The target is glutathione peroxidase.

Target sequence: MFGCISNQMKLATILGGIFLMQASLPAASSVHEFTLNNIDGKPAPLAAYKGKVLLVVNVASQCGYTPQYAGLEALYRKYKDKGLVVVGFPANNFGSQEPGTNEEIKQFCTRKYDVTFPMYAKISVKGTDEAPLYKFLTSGSGAVKWNFTKFLVDRDGKVIGRFDSAVAPESAELVGAVEEALKR

Starting minibinder: MTELERLARELYEKNFPDSPYSFEDFKRVVIAGLPPEDLPDDLDELDRFMEVAQEYPELMRLRREYFER

Predicted structure:
């Protein structure tokens, strides 16, 4: 009897150790928990945006919605002093519409659309190589389906809205949601 | 008809004669960079449109120039 108990105690000790290690990995609760490289290749933690309302947008240079850069920049300039930040994440997941390097993307959006809001390095926003940030953003509403999908994020880093690609930055729907978020 | 549109039509007719998507859908995706009006949950055929287009560097160069104008 003692030999059987001793063997089972060793097995239970191993399983107990494994269980304790698993308990230390909670799911993310805020966009502020993520760090990604900015478009210049430098680490840029999203914690820098604590207290800001964020409009997070996956972007592309060769998309029929690429002219939305102009409306996104106008929205950013209008509301930045009230706490809005627009944040662009280039992605090549939809129709291969962002094939360029980060430097080419930066030059394109700056020169053609005068973009001044923060731009990040190109990431994947779907599939097996989806960035962890986008797994968080999409957890409540499903995968991103095209370029220029917008996520509205409150001052505590919680997703509070999603707007499909065709929703223009100038639309009453999006502007109204931004203004409401800024009041809080 | 632009040279870009002519190349795209030749490519579509050669590679997608039995596609459930029309040439206008192919053109919308490849040239205009827009999804079909009714975006499906499964994007595999749209990805195949771009995989085929990417094998033609002249088409991709003309497309790039179109978006940079």

All structures and binding effects described here were predicted by computation, not measured.

Round 1 tried Y56D, at a binder loop position where the tyrosine had no steady contact with the target. Predicted affinity was about the same, and the starting design remained the current lead. The aspartate found no partner either, which probably explains why such a big change in size and charge mattered so little.

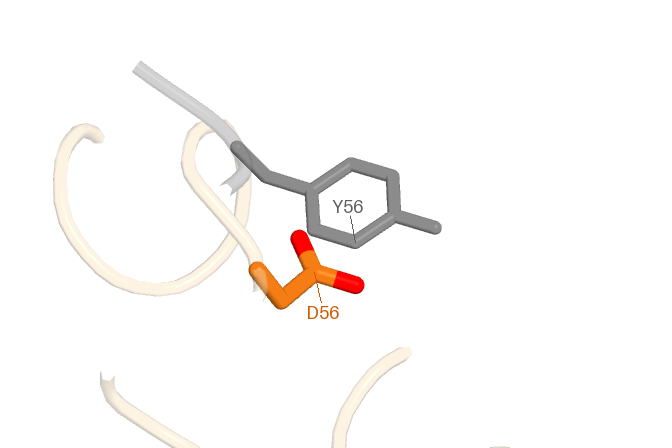
Y56D is shown with the old side chain gray and the new one orange; target residues, blue in close-ups, are too distant to appear here. Throughout, dashed lines are the polar contacts of just the one model drawn; only those that persist from model to model count as bonds in the text.

In round 2, L39F replaced a loop leucine that rested against the target's K145. The variant ranked level with the current lead and was not kept. Phenylalanine touched both K145 and W146 of the target, but reaching that neighboring aromatic ring brought no clear predicted benefit.

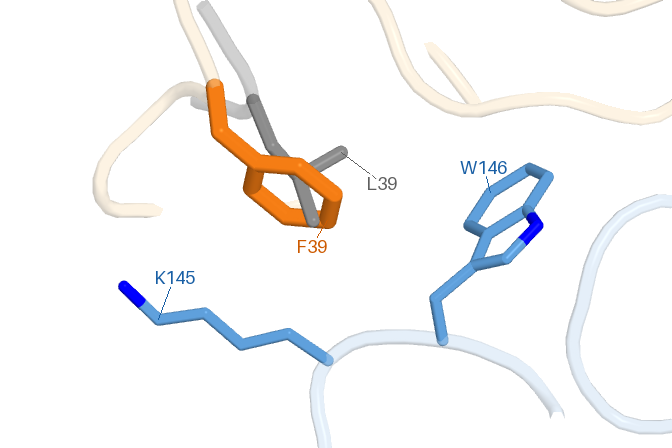
L39F is shown beside target residues K145 and W146.

Round 3 made the substitution F49E in helix 3, where the phenylalanine had no lasting contact with the target. This was predicted to strengthen binding, and the variant became the current lead. The glutamate did not engage the target either, but contacts appeared elsewhere: binder V29 gained a backbone hydrogen bond to target Q97, and binder V29 and L46 both settled against target W146. The effect was probably indirect, with removal of a bulky ring perhaps letting the binder's helices sit differently.

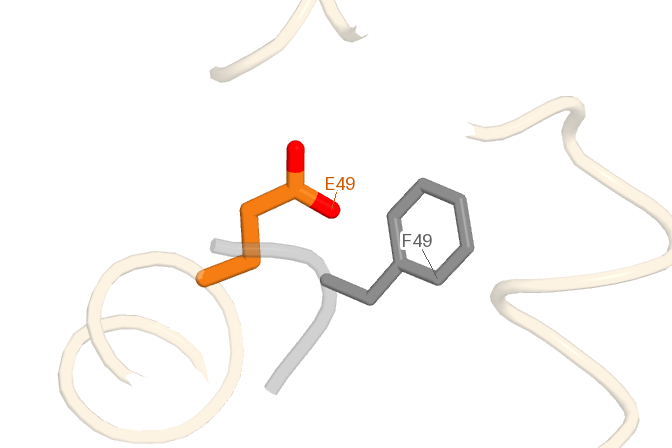
F49E is shown with no target residue near enough to draw.

Round 4 combined A32E, L39A, E45D and F67M. In helix 2, A32 shared a backbone hydrogen bond with target G64. L39 by now touched target K145 and W146, while E45 had no regular partner. In helix 4, F67 lay against target Q62 and C63 and made a backbone hydrogen bond to target K112. Predicted affinity was far lower. E32 kept the backbone bond, but A39 lost its contacts and M67 retained only the packing. Binder L43 shifted from target F94 to W146, and hydrogen bonds from binder V29 to target Q97 and binder R63 to target Q62 disappeared. Shrinking the leucine and removing the ring may both have loosened the fit.

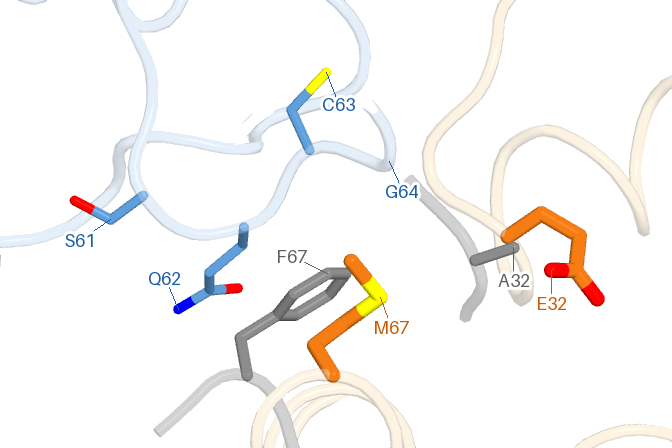
F67M and A32E are shown with target S61, Q62, C63 and G64.

Round 5 brought L43P, D47E and E51R to helix 3 and E68W to helix 4. L43 had touched target F94, D47 had formed a salt bridge with target K126, E51 had grazed target S96, and E68 had leaned on target F108. The set ranked lower than the current lead. W68 reached target F108 and R111, but P43 and R51 had no steady partners, and E47 traded the salt bridge for a hydrogen bond to the target's G95 backbone. Binder V29 and L39 also left target W146, and binder F67 lost its bond to target K112. Proline's constraints on the backbone may have contributed to these wider losses.

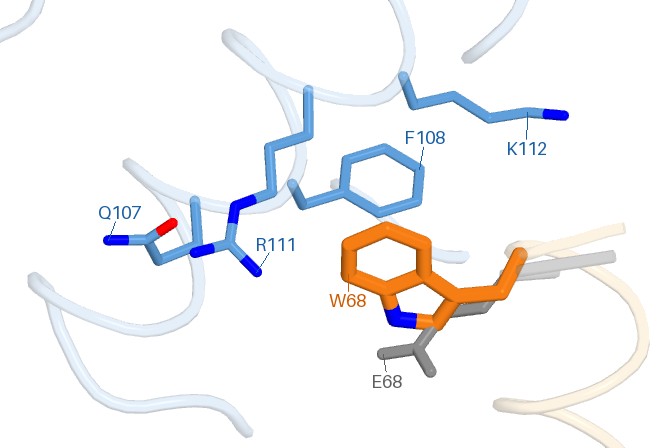
E68W is shown among target Q107, F108, R111 and K112.

In round 6, the substitutions were L34I, R63Y and F67I. The loop residue L34 sat against target G64 and Y65. R63, in helix 4, hydrogen bonded to target Q62 and the backbone of target G95 and S96, while F67 covered target Q62 and C63. The combination was predicted to weaken binding sharply. The variant could not be placed reliably on the target, so its contacts were unknown. One plausible cause is that tyrosine cannot reproduce arginine's spread of hydrogen bond donors.

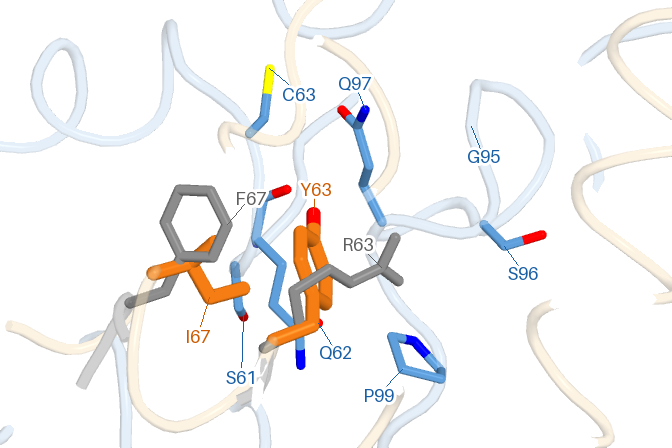
F67I and R63Y, laid onto the earlier design's pose, are shown with target residues including Q62, C63, G95 and S96.

Round 7 tested F16Q, D42N, E45D and D47N. Of the original residues, only D47 engaged the target consistently, through its salt bridge to K126. Together the substitutions were predicted to be harmful. The neutral N47 instead hydrogen bonded to the backbone of target N93 and G95, and the other three stayed out of the interface. Losing the charge pair may have mattered, though effects on the binder's own structure could also have been responsible.

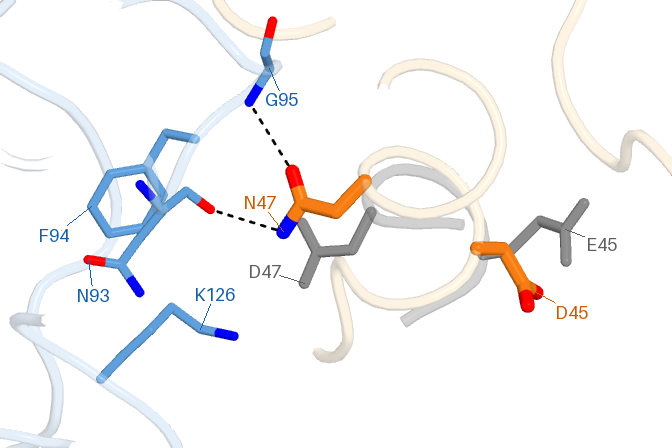
D47N and E45D are shown with target N93, F94, G95 and K126.

Round 8 grouped L34V, M50R, E51Q and R63K. In the current lead, L34 touched target G64 and Y65, M50 in helix 3 lay over target G95, E51 brushed target S96, and R63 bonded to target Q62, G95 and S96. The variant ranked far lower, with no dependable bound arrangement. L34V and R63K look conservative, but valine has less reach than leucine, and lysine lacks arginine's broad, flat head. Either could have hurt, as could the new charge at position 50.

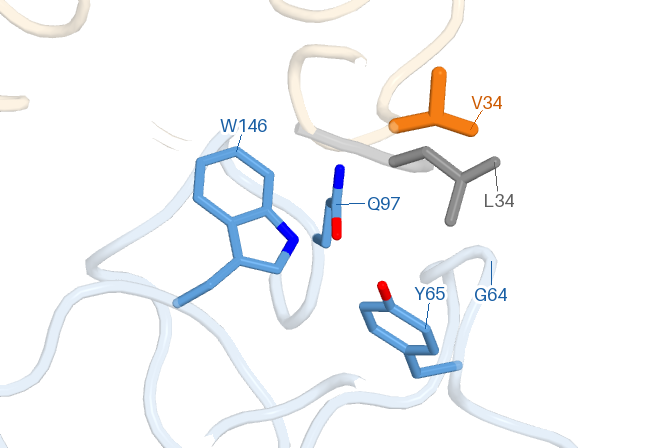
L34V is shown with target G64, Y65, Q97 and W146.

G33P, E51K and F67L came together in round 9. The loop glycine had a backbone-to-backbone hydrogen bond with target G64, E51 was just in reach of target S96, and F67 met target Q62, C63 and K112. Predicted affinity fell a long way, and the binder's position became uncertain. Proline is a reasonable suspect, since it has no backbone NH to donate and cannot adopt many of the shapes open to glycine, but it was not tested alone.

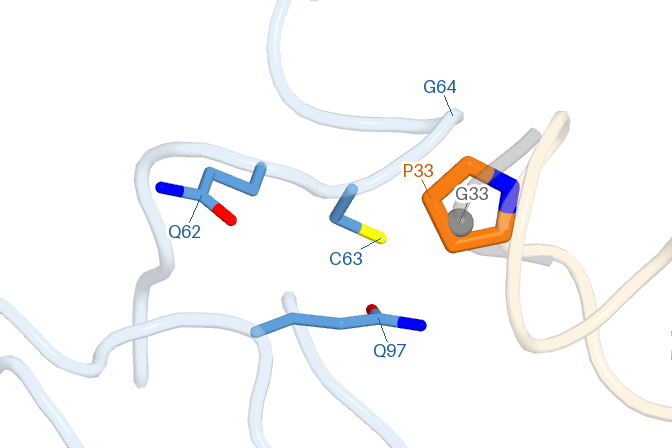
G33P is shown next to target Q62, C63, G64 and Q97.

Round 10 introduced Q54M, R64L and F67W. Q54, in helix 3, touched and hydrogen bonded to target S96. R64 only skimmed target Q62, where F67 also packed. This set was predicted to weaken binding. M54 still touched S96 without the hydrogen bond, L64 had no steady contact, and W67 stayed on target Q62 and C63. However, binder positions 67 and 69 lost their backbone bonds to target K112, and binder E68 came off target F108. The larger ring may have displaced the end of helix 4.

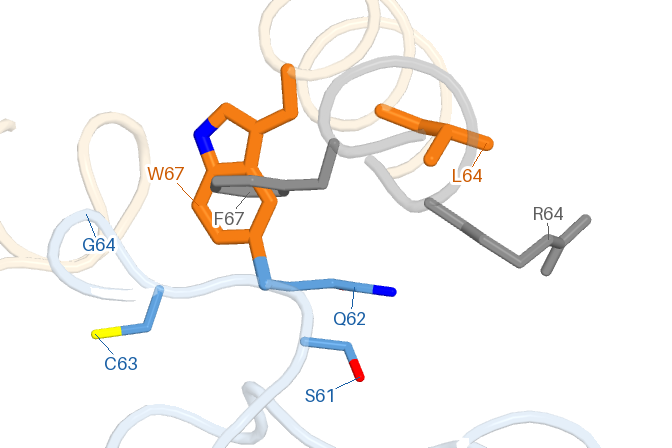
F67W and R64L are shown with target S61, Q62, C63 and G64.

Round 11 tried G33I, L34D, F67A and R69Y. G33 and L34 held the loop against target G64 and Y65, F67 covered target Q62 and C63, and the terminal R69 made a backbone hydrogen bond to target K112. The substitutions were predicted to be very harmful, and no trustworthy complex emerged. A branched residue in place of glycine, a charge in place of leucine and the loss of an aromatic ring could each have disrupted the fit along this stretch of the target.

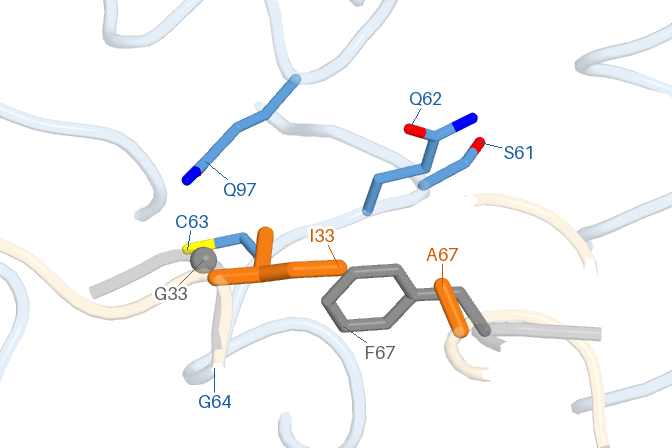
F67A and G33I are shown with target S61 through G64 and Q97.

In round 12, D38P was joined by E51A and Q54A. The loop residue D38 had no regular target partner, E51 lightly touched target S96, and Q54 hydrogen bonded to that same serine. Predicted affinity was higher, making this the current lead. P38 remained outside the interface, both alanines only grazed S96, and binder L39 lost contact with target W146, so the contacts did not explain the gain. Proline may have stiffened the loop, and alanine may have steadied helix 3. The Q54 hydrogen bond, at least, appeared dispensable.

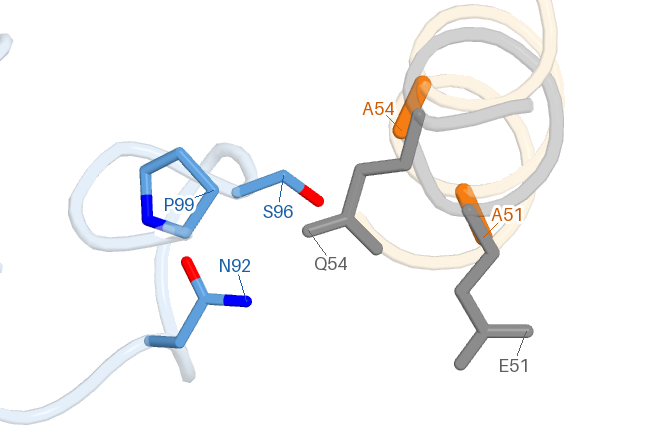
Q54A and E51A are shown with target N92, S96 and P99.

Round 13 applied N15K, D47N, Y66R and R69Q. N15 in helix 1 and Y66 in helix 4 had no steady target contacts, D47 paired with target K126, and R69 had its backbone bond to target K112. The variant ranked higher and took over as the current lead. Q69 preserved the backbone bond, and N47 bonded to the backbone of target N93 and G95, as in round 7. This time, though, binder D44 picked up the salt bridge to K126. Adding the amide's hydrogen bonds while keeping the lysine paired may explain the difference, although no single substitution could be credited.

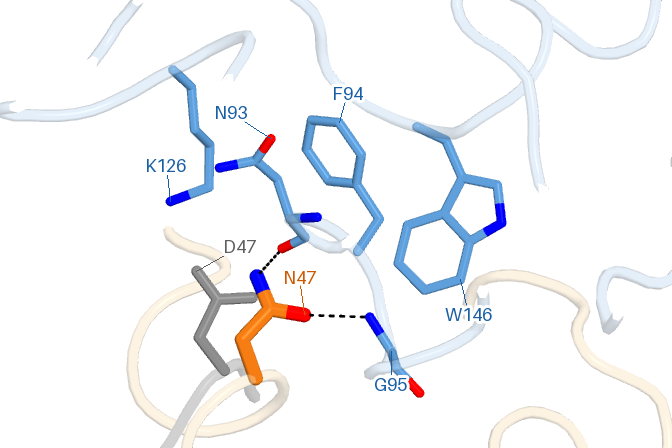
D47N is shown with target N93, F94, G95, K126 and W146.

Round 14 combined G33M, N47H, R63M and F67L. On the target, G33 had bonded to G64, N47 to N93 and G95, and R63 to Q62 and S96, while F67 had rested on Q62 and C63. Binding was predicted to be much weaker, and the modelled placement was too uncertain to reveal contacts. Methionine cannot supply arginine's hydrogen bond donors and may have been too bulky at position 33, though the other substitutions could have shared the blame.

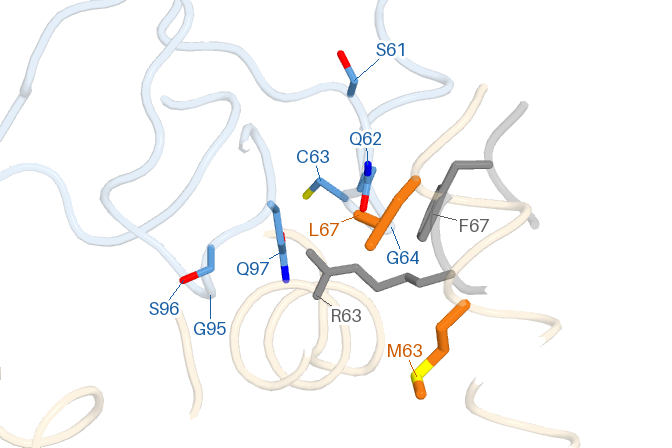
F67L and R63M, overlaid on the earlier design's pose, are shown with target S61 through G64 and G95 through Q97.

Round 15 made the substitutions L46M, R64V and E68P. L46 had packed against target W146, R64 had made slight contact with target Q62, and E68 had touched target F108. The design ranked far below the current lead. M46 lost the tryptophan contact, V64 still skimmed Q62, and P68 met target K112 instead of F108. Giving up packing on both aromatic residues was probably costly, and valine and proline are also less suited to a helix than the residues they replaced.

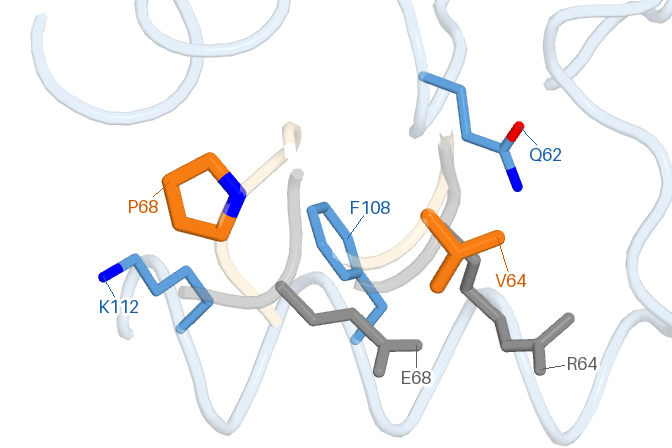
E68P and R64V are shown with target Q62, F108 and K112.

Round 16 tested M50I alone, changing the helix 3 methionine that lay over target G95. Predicted affinity was lower, so methionine stayed. Isoleucine still touched G95, but binder N47 lost its hydrogen bond to the target's N93 backbone. A side chain that branches close to the helix may fit this spot less easily than flexible methionine, disturbing the residue one turn away.

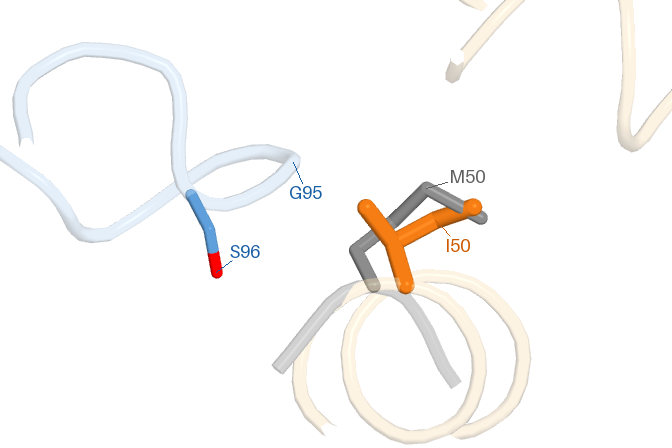
M50I is shown beside target G95 and S96.

The best design overall came from round 13. It carried F49E from round 3, D38P, E51A and Q54A from round 12, and its own N15K, D47N, Y66R and R69Q. It ranked far higher than the starting design, and its interface was predicted with confidence.

Final sequence: MTELERLARELYEKKFPDSPYSFEDFKRVVIAGLPPEPLPDDLDELNREMAVAAEYPELMRLRRERFEQ

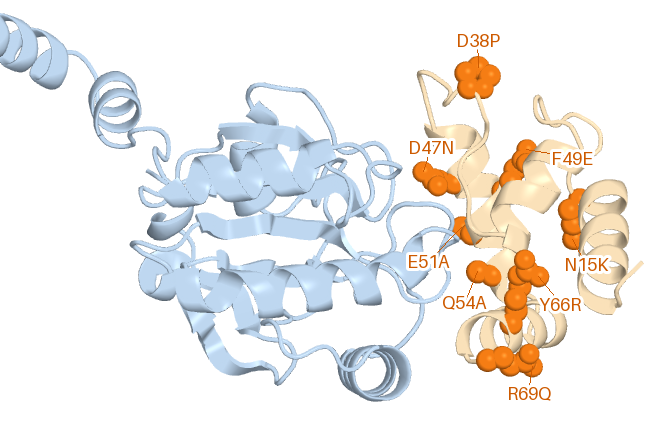
The whole final complex is shown with the target pale blue, the binder pale orange and the side chains that differ from the start as orange spheres.

Against this target, the predictions favored a binder that laid the backbone of A32 and G33 against target G64, with hydrophobic L34 and P35 on target Y65. They favored nonpolar side chains around target W146, supplied by binder V29, P35, L43 and L46, with L39 on the neighboring K145. In helix 3, the preferred arrangement was a flexible methionine at 50 over target G95 and an asparagine at 47 bonding to the target's backbone, accompanied by an acidic partner, D44, for target K126. Toward the binder's end, it was arginine at 63 for hydrogen bonds to target Q62 and S96, phenylalanine at 67 on target Q62 and C63, E68 against target F108, and a backbone bond from position 69 to target K112.

The predictions argued against isoleucine at binder position 50, and against every set that put proline in a helix or replaced G33, L34, R63 or F67, although those substitutions were never tested singly. The predicted gains came from variants that kept these central residues and changed positions mostly at the edge of the interface or outside it.